# Reading an antibody interface with a DUF1249 protein

The target is a DUF1249 domain-containing protein from Guyparkeria, possibly just one domain of it.

Target sequence: MNVNTGIPHYTEHDPFDQLMDLYEQNYILIRRLLGDLRRLTPGDEFTLGFQVIARVTERGRFTLELAFTDHAALDSQQQPVTLRVRIYLDARSAELHDPRHPAACLKADRTECNRARQSRNRLLQRWLLARLRRH

The binder is an antibody Fv, starting from: VH: QVQLVQSGAEVKKPGASVKVSCKGSGYTFTDSPMHWVRQAPGQRLEWIGEIYPDDGEAKYNQKFKGRVTLTVDISASTAYMELSSLRSEDTAVYYCARSGAGPPLDIWGQGTLVTVSS VL: DVVMTQSPLSLPVTPGEPASISCRSSQSLLRSNGKNYLNWYLQKPGQSPQLLIYGASNRASGVPDRFSGSGSGTDFTLKISRVEAEDVGVYYCMQDLVLPITFGQGTKVEIK

This is the structural model for those sequences.
């Protein structure tokens, strides 16, 4: 029995609202891993596990960019897998960048764009949860 | 102006519990973590823990493990620290303090004296 | 836990004279980003602590420029160029690099 069950928002919301909730959830997970994100600056580095590193790569007034690298996992080009995340501090949200698609969605259908972003950011969420469980 | 106002002094017997409140105003309560720090008479400041008001995540100094609980009431912009199984060495002034976006613990409450005596 | 050690613990001063307080940490407070996570607080008699210096050398808002901080790694110094009567109280260094946050013993500055 889950005494802390909240309202199941993914059954009641359109795809855009579900995406915004996911962005906020990922922000909170990253804060649990790295602490107060408002204090982070380029050059900050965190060890999240064996061969797993988080690095702050850019900082704007209201934004952060992070690179999460698993040096034990290689992509098709024999490079360590890196998840690139953009954080919006004022909106308390975090999104995974798609390296094949810039920040703007290239699909004609907004609903399809949101579903693709949901997929990527659910991957990020599962990845972050796995890091939190190891600690 | 940013302000933290704490509840009044408390006198407790050993084994009891105390709950100190800290009401924030002049800033967005959910944007900043709230810290709790105590100071026994003539002693240094001692960090108790911190809580993030937006999701209620708290981290504790291991010294107080199992005896301290941090909570928030977002609608009242109020943080709470509850310390149980009180001992005479828990006699101290208890402070809440928030961290700004850059400067840590930049705003402090006025302090709450908790006296534990038989 | 990171141990913070201050000296001196008691510092009687004459108004108008400089004062200097040392803080040493049991491990480096310098992070890979080039910043030091060392802060200074003043607790005036009967008052809550107030932030003076953060990040080793940055003055907090409203803090007079007679207060300055310096140092890096494990050794840090707070200087008051000309002590005024309102500067009396207990000065604490604090580290916020790792949890638990820890404070020094305090340095009591008083007019002799």

The target site spans helical residues Ile28, Arg31, Arg32, Arg38 and Arg39, strand residues Gly43 to Phe46 and Arg92, and nearby loops. Binder residues carry H: (heavy) or L: (light) and are numbered sequentially along each chain; target residues have no prefix.

All structures and outcomes here are computed predictions, untested by experiment. Each design is made from, and compared with, the best so far, called the incumbent.

## 1. L:p.Asp96Ser

Q: Would the antibody bind better or worse after L:p.Asp96Ser?

A: Worse, by prediction. In CDR-L3, L:Asp96 forms a salt bridge with Arg39. The variant has no reliable pose, but serine's lack of charge is a likely cause.

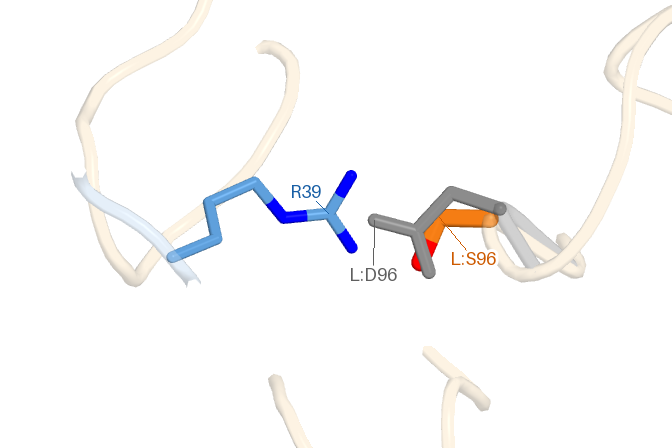
L:p.Asp96Ser near Arg39, overlaid on the incumbent's pose, with the old side chain gray, the new one orange and target residues blue. Throughout, dashed lines are the polar contacts of just the one model drawn; some don't hold up in repeat predictions, and the text doesn't count them.

## 2. L:p.Ser32His

Q: What is the expected outcome of L:p.Ser32His?

A: Diminished binding is expected. L:Ser32 in CDR-L1 hydrogen-bonds to the Gly43 backbone. A ring may not fit so near the target's main chain, though the histidine's placement is uncertain.

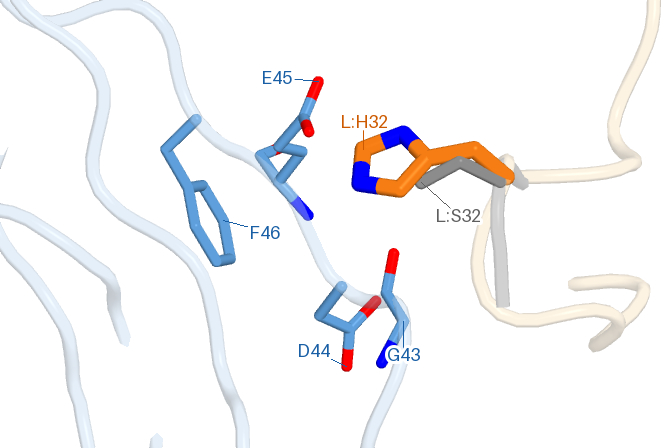
L:p.Ser32His on the incumbent's pose, beside Gly43 to Phe46.

## 3. H:p.Asp55Gln and H:p.Ser99Trp

Q: Is the design with H:p.Asp55Gln and H:p.Ser99Trp a poorer binder than the incumbent?

A: Yes, it is predicted to be poorer. H:Asp55 in CDR-H2 rests against Ile28 and pairs with Arg31 and Arg32, while H:Ser99 in CDR-H3 hydrogen-bonds through its backbone to Arg38. Lost charge or added bulk could be responsible, and no dependable structure separates them.

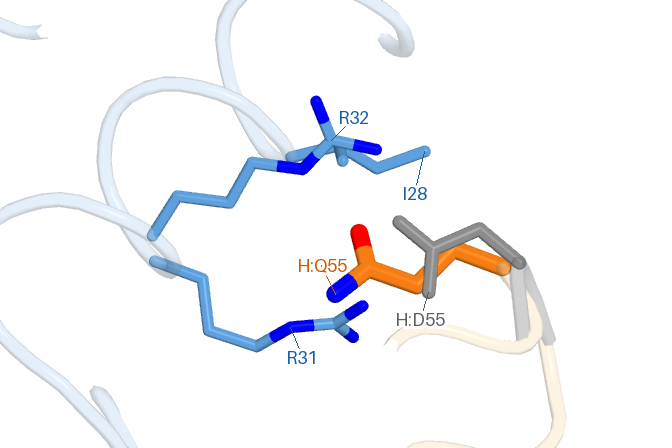
H:p.Asp55Gln on the incumbent's pose, with Ile28, Arg31 and Arg32.

## 4. L:p.Asp96Phe

Q: If we introduce L:p.Asp96Phe, should we expect improvement?

A: No, expect a decline. An aromatic ring can stack against arginine, but cannot keep the salt bridge to Arg39, and no clear pose emerges. Since small serine and large phenylalanine both fare worse, charge probably matters here.

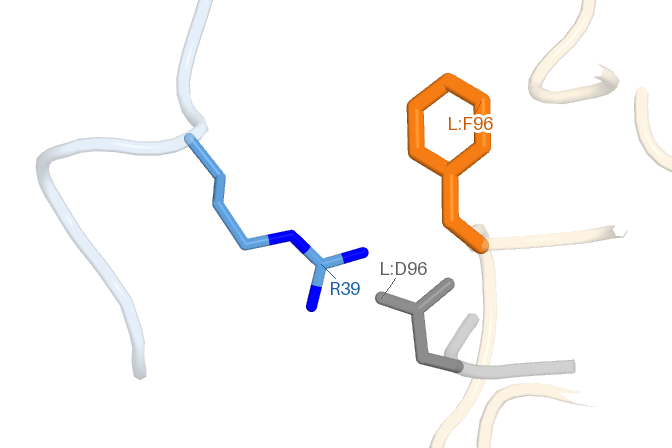
L:p.Asp96Phe beside Arg39.

## 5. H:p.Asp55Leu

Q: Would binding be better or worse after H:p.Asp55Leu?

A: Worse, as modelled. Leucine might suit Ile28, but it gives up the charge that pairs with Arg31 and Arg32. The new geometry is unresolved; the salt bridges seem to outweigh any hydrophobic gain.

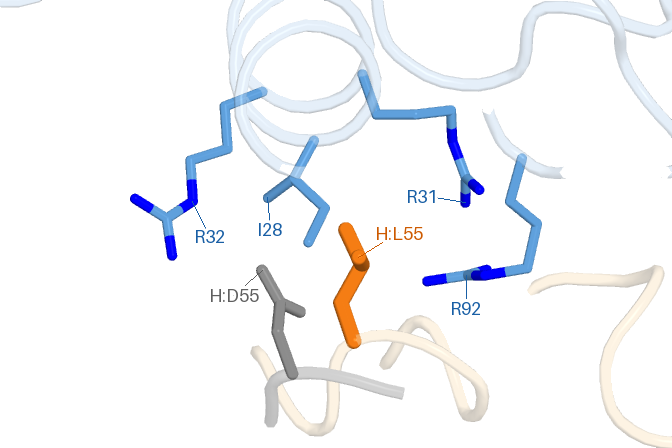
H:p.Asp55Leu among Ile28, Arg31, Arg32 and Arg92.

## 6. H:p.Ser32Tyr

Q: What outcome should we expect from H:p.Ser32Tyr?

A: The prediction is diminished binding. H:Ser32 in CDR-H1 hydrogen-bonds to Arg38. Tyrosine holds its hydroxyl much farther out and may overshoot that partner, although the variant cannot be placed with confidence.

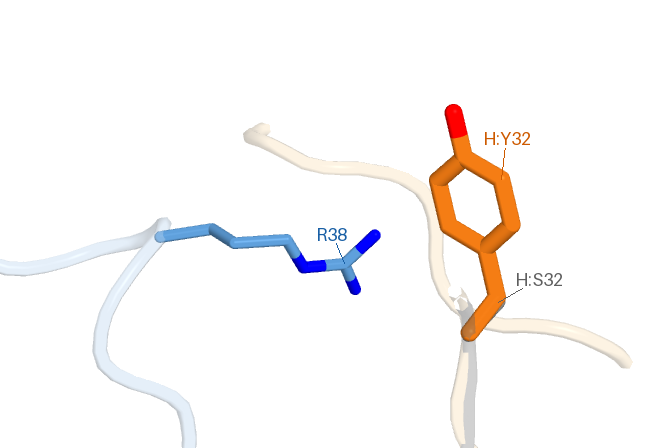
H:p.Ser32Tyr on the incumbent's pose, near Arg38.

## 7. H:p.Glu57Tyr

Q: Is the H:p.Glu57Tyr design a poorer binder than the incumbent?

A: No, it is predicted to be far better, and becomes the incumbent. H:Glu57 in CDR-H2 both lies against Arg32 and forms a salt bridge with it. Tyrosine keeps only the packing, while the H:Thr30 backbone gains a hydrogen bond to Arg92.

An aromatic face suits arginine's flat, positive guanidinium group. With H:Asp55 already offering Arg32 a charge partner, a ring may be worth more than another acid.

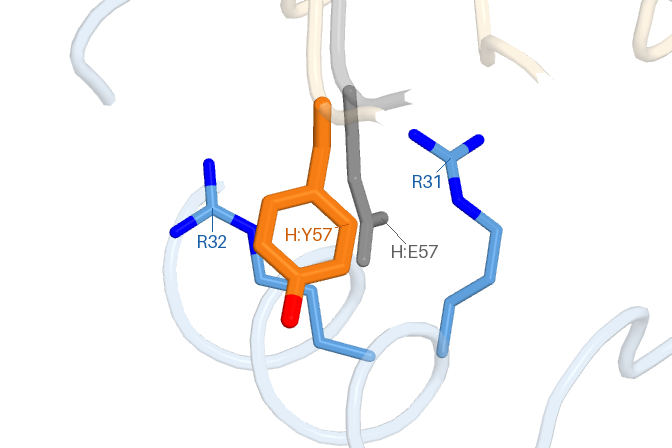
H:p.Glu57Tyr with Arg31 and Arg32.

## 8. H:p.Pro104Leu

Q: Should we expect improvement from H:p.Pro104Leu?

A: Yes, improvement is expected, and the mutation is carried forward. H:Pro104 in CDR-H3 has no lasting contact with the target, whereas leucine nestles against Arg39. The H:Gly102 backbone also gains a hydrogen bond to Arg39. Longer reach, or a loop freed from proline's constraint, could explain the gain.

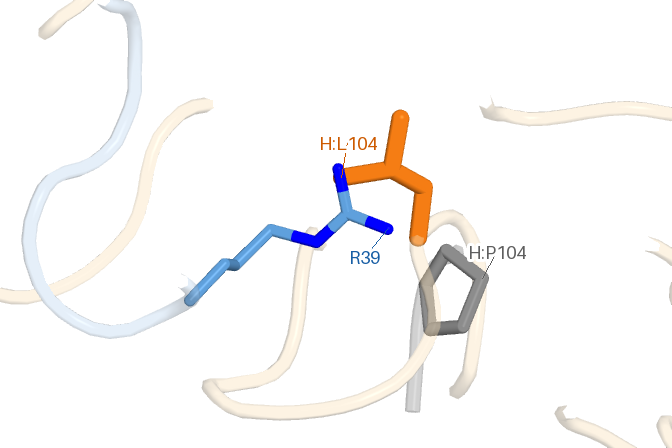
H:p.Pro104Leu beside Arg39.

## 9. H:p.Asp54Ala

Q: Would the antibody bind better or worse after H:p.Asp54Ala?

A: Far worse, by prediction. H:Asp54 in CDR-H2 makes salt bridges to Arg31 and Arg92, linking a helix and a strand of the target. Alanine only grazes Arg31, so the lost charge pairing is the likely cause.

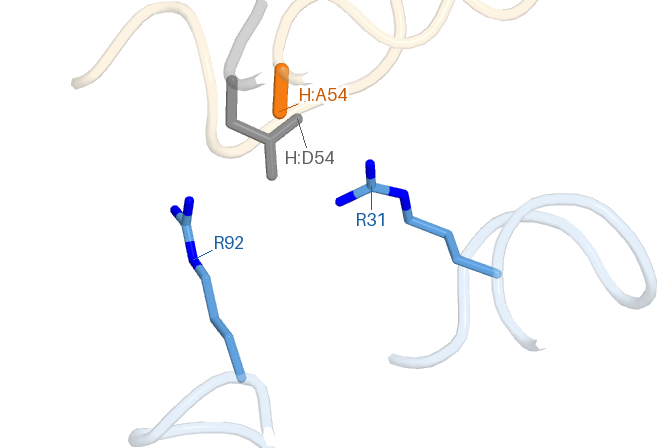
H:p.Asp54Ala with Arg31 and Arg92.

## 10. H:p.Gly102Ala and H:p.Leu104Phe

Q: What is the expected outcome of H:p.Gly102Ala with H:p.Leu104Phe?

A: Improved binding is expected, and both mutations enter the incumbent. H:Phe104 lies against Arg39, as leucine does. H:Ala102 loses glycine's backbone hydrogen bond to Arg39, and H:Asp31 loses its own to Arg38. A ring against arginine might outweigh these losses, but neither mutation is tried alone, so neither can take the credit.

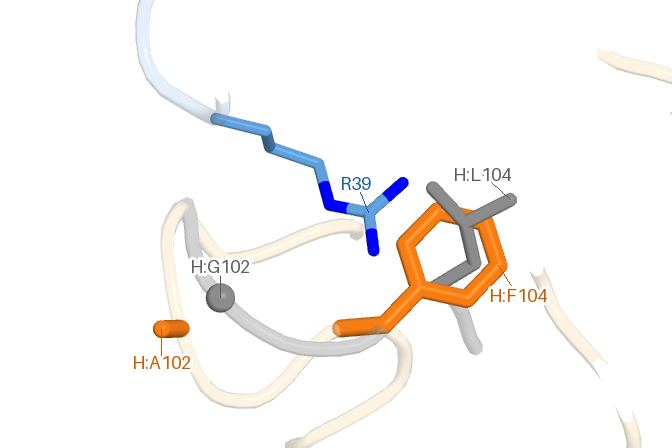
H:p.Leu104Phe and H:p.Gly102Ala near Arg39.

## 11. L:p.Arg31Gly

Q: Does L:p.Arg31Gly make a poorer binder than the incumbent?

A: Yes, a far poorer one, as computed. L:Arg31 in CDR-L1 forms a salt bridge with Asp44, whereas glycine keeps no stable contact. L:Tyr37 picks up a hydrogen bond to Asp44, apparently too little to replace the charge pair.

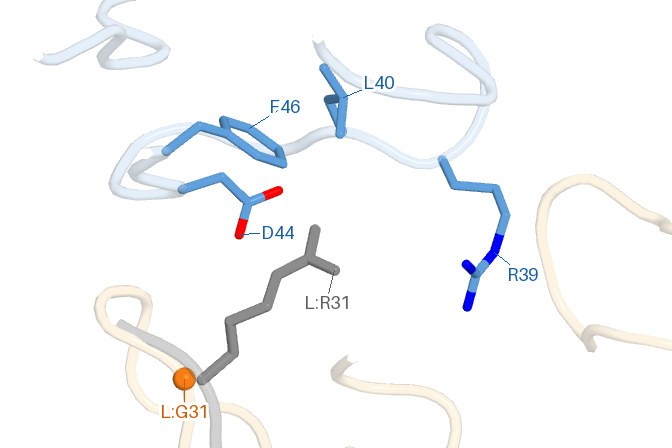
L:p.Arg31Gly with Arg39, Leu40, Asp44 and Phe46.

## 12. H:p.Asp54Glu and H:p.Asp55Tyr

Q: If we introduce H:p.Asp54Glu and H:p.Asp55Tyr, should the binder improve?

A: No, expect a steep decline. Between them, these aspartates pair with Arg31, Arg32 and Arg92. Glutamate keeps the charge but moves it outward, and tyrosine removes it. Either could disturb the network, and there is no trustworthy pose to show which.

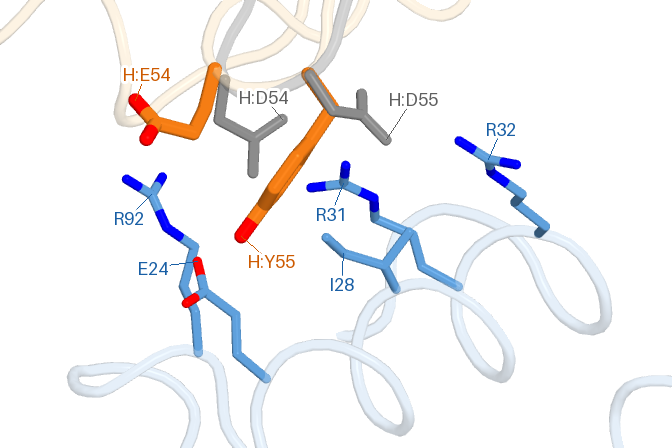
H:p.Asp55Tyr and H:p.Asp54Glu on the incumbent's pose, with Glu24, Ile28, Arg31, Arg32 and Arg92.

## 13. L:p.Ser32Gln

Q: Would binding be better or worse after L:p.Ser32Gln?

A: Worse, the prediction says. L:Ser32 now hydrogen-bonds to the backbones of Gly43 and Glu45. Glutamine merely brushes Gly43, although L:Arg31 gains packing against Asp44. Together with the histidine result, this suggests a need for a short polar side chain.

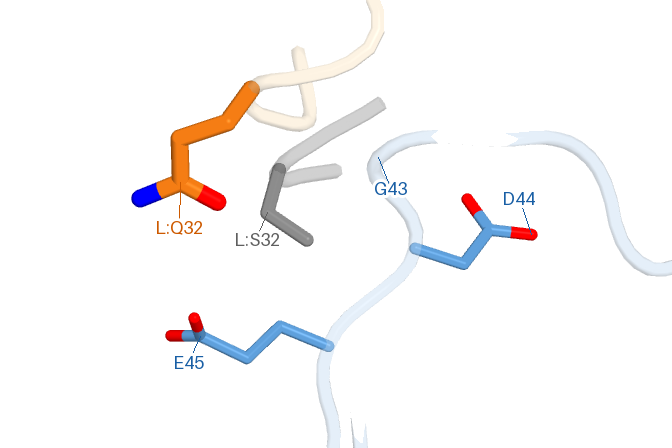
L:p.Ser32Gln beside Gly43, Asp44 and Glu45.

## 14. L:p.Arg31Asp

Q: What outcome is expected from L:p.Arg31Asp?

A: Greatly diminished binding is predicted. The positive partner of Asp44 becomes a negative one that could repel it. The variant's position is unclear, but glycine's result suggests that losing the arginine is costly even without repulsion.

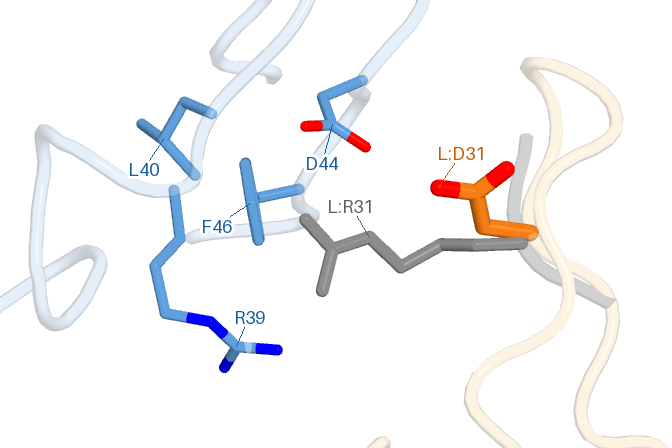
L:p.Arg31Asp on the incumbent's pose, with Arg39, Leu40, Asp44 and Phe46.

## 15. H:p.Tyr52Phe and H:p.Tyr57Glu

Q: Is the design with H:p.Tyr52Phe and H:p.Tyr57Glu a poorer binder than the incumbent?

A: Yes, it is modelled as far poorer. In CDR-H2, H:Phe52 lies against Arg31 and Asp36 but lacks tyrosine's hydrogen bond to the Asp36 backbone. H:Glu57 regains its salt bridge to Arg32.

Elsewhere, H:Ser32 and L:Ser32 lose their hydrogen bonds, while L:Asn33 gains packing against Thr41 and L:Asp96 a backbone hydrogen bond to Arg39. Design 7 suggests that the glutamate contributes to the decline; the cost of H:p.Tyr52Phe alone is unknown.

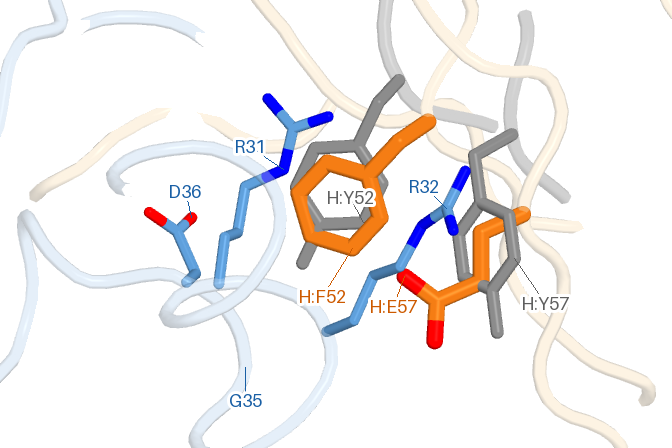
H:p.Tyr52Phe and H:p.Tyr57Glu with Arg31, Arg32, Gly35 and Asp36.

## 16. H:p.Tyr57Asp

Q: Should we expect H:p.Tyr57Asp to improve the binder?

A: No, expect a large decline. Aspartate still touches Arg32 but forms no salt bridge. L:Ser32 loses its hydrogen bonds and L:Asn33 its packing against Gly43, though L:Asp96 gains a backbone hydrogen bond to Arg39. Both acids trail tyrosine here, suggesting that the ring helps seat the wider interface.

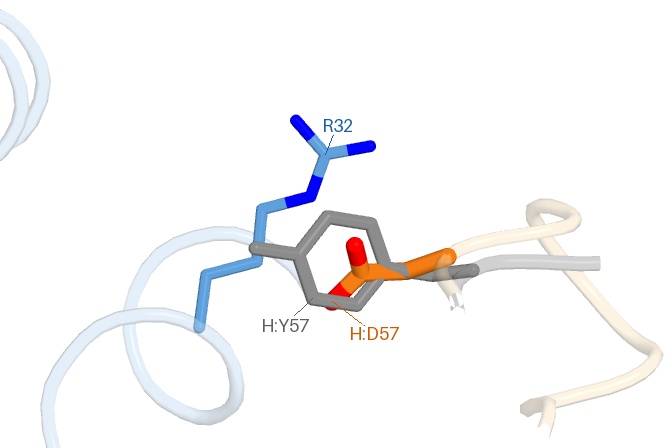
H:p.Tyr57Asp beside Arg32.

## What the target asks of a binder

The best overall is design 10, carrying H:p.Glu57Tyr, H:p.Gly102Ala and H:p.Pro104Phe. It is predicted to bind far better than the start, with moderate confidence in its modelled interface.

Final sequence: VH: QVQLVQSGAEVKKPGASVKVSCKGSGYTFTDSPMHWVRQAPGQRLEWIGEIYPDDGYAKYNQKFKGRVTLTVDISASTAYMELSSLRSEDTAVYYCARSGAAPFLDIWGQGTLVTVSS VL: DVVMTQSPLSLPVTPGEPASISCRSSQSLLRSNGKNYLNWYLQKPGQSPQLLIYGASNRASGVPDRFSGSGSGTDFTLKISRVEAEDVGVYYCMQDLVLPITFGQGTKVEIK

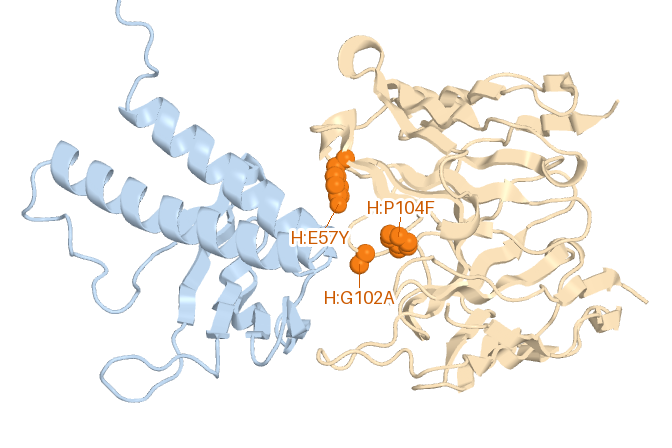
The whole final complex, with the target pale blue, the binder pale orange and side chains that differ from the start as orange spheres.

The predictions favor meeting this arginine-rich site with both acids and rings. H:Asp54 and H:Asp55 pair with the Arg31, Arg32 and Arg92 cluster, and L:Asp96 with Arg39. Alongside them, H:Tyr57 rests against Arg32 and H:Phe104, favored together with H:Ala102, against Arg39. The acidic Asp44 calls for positive L:Arg31, and the hydrogen bonds at H:Ser32 and L:Ser32 appear to need small polar side chains.

The same predictions argue against removing those charge pairs, enlarging either serine, or replacing H:Tyr57 with an acid simply because an arginine is near.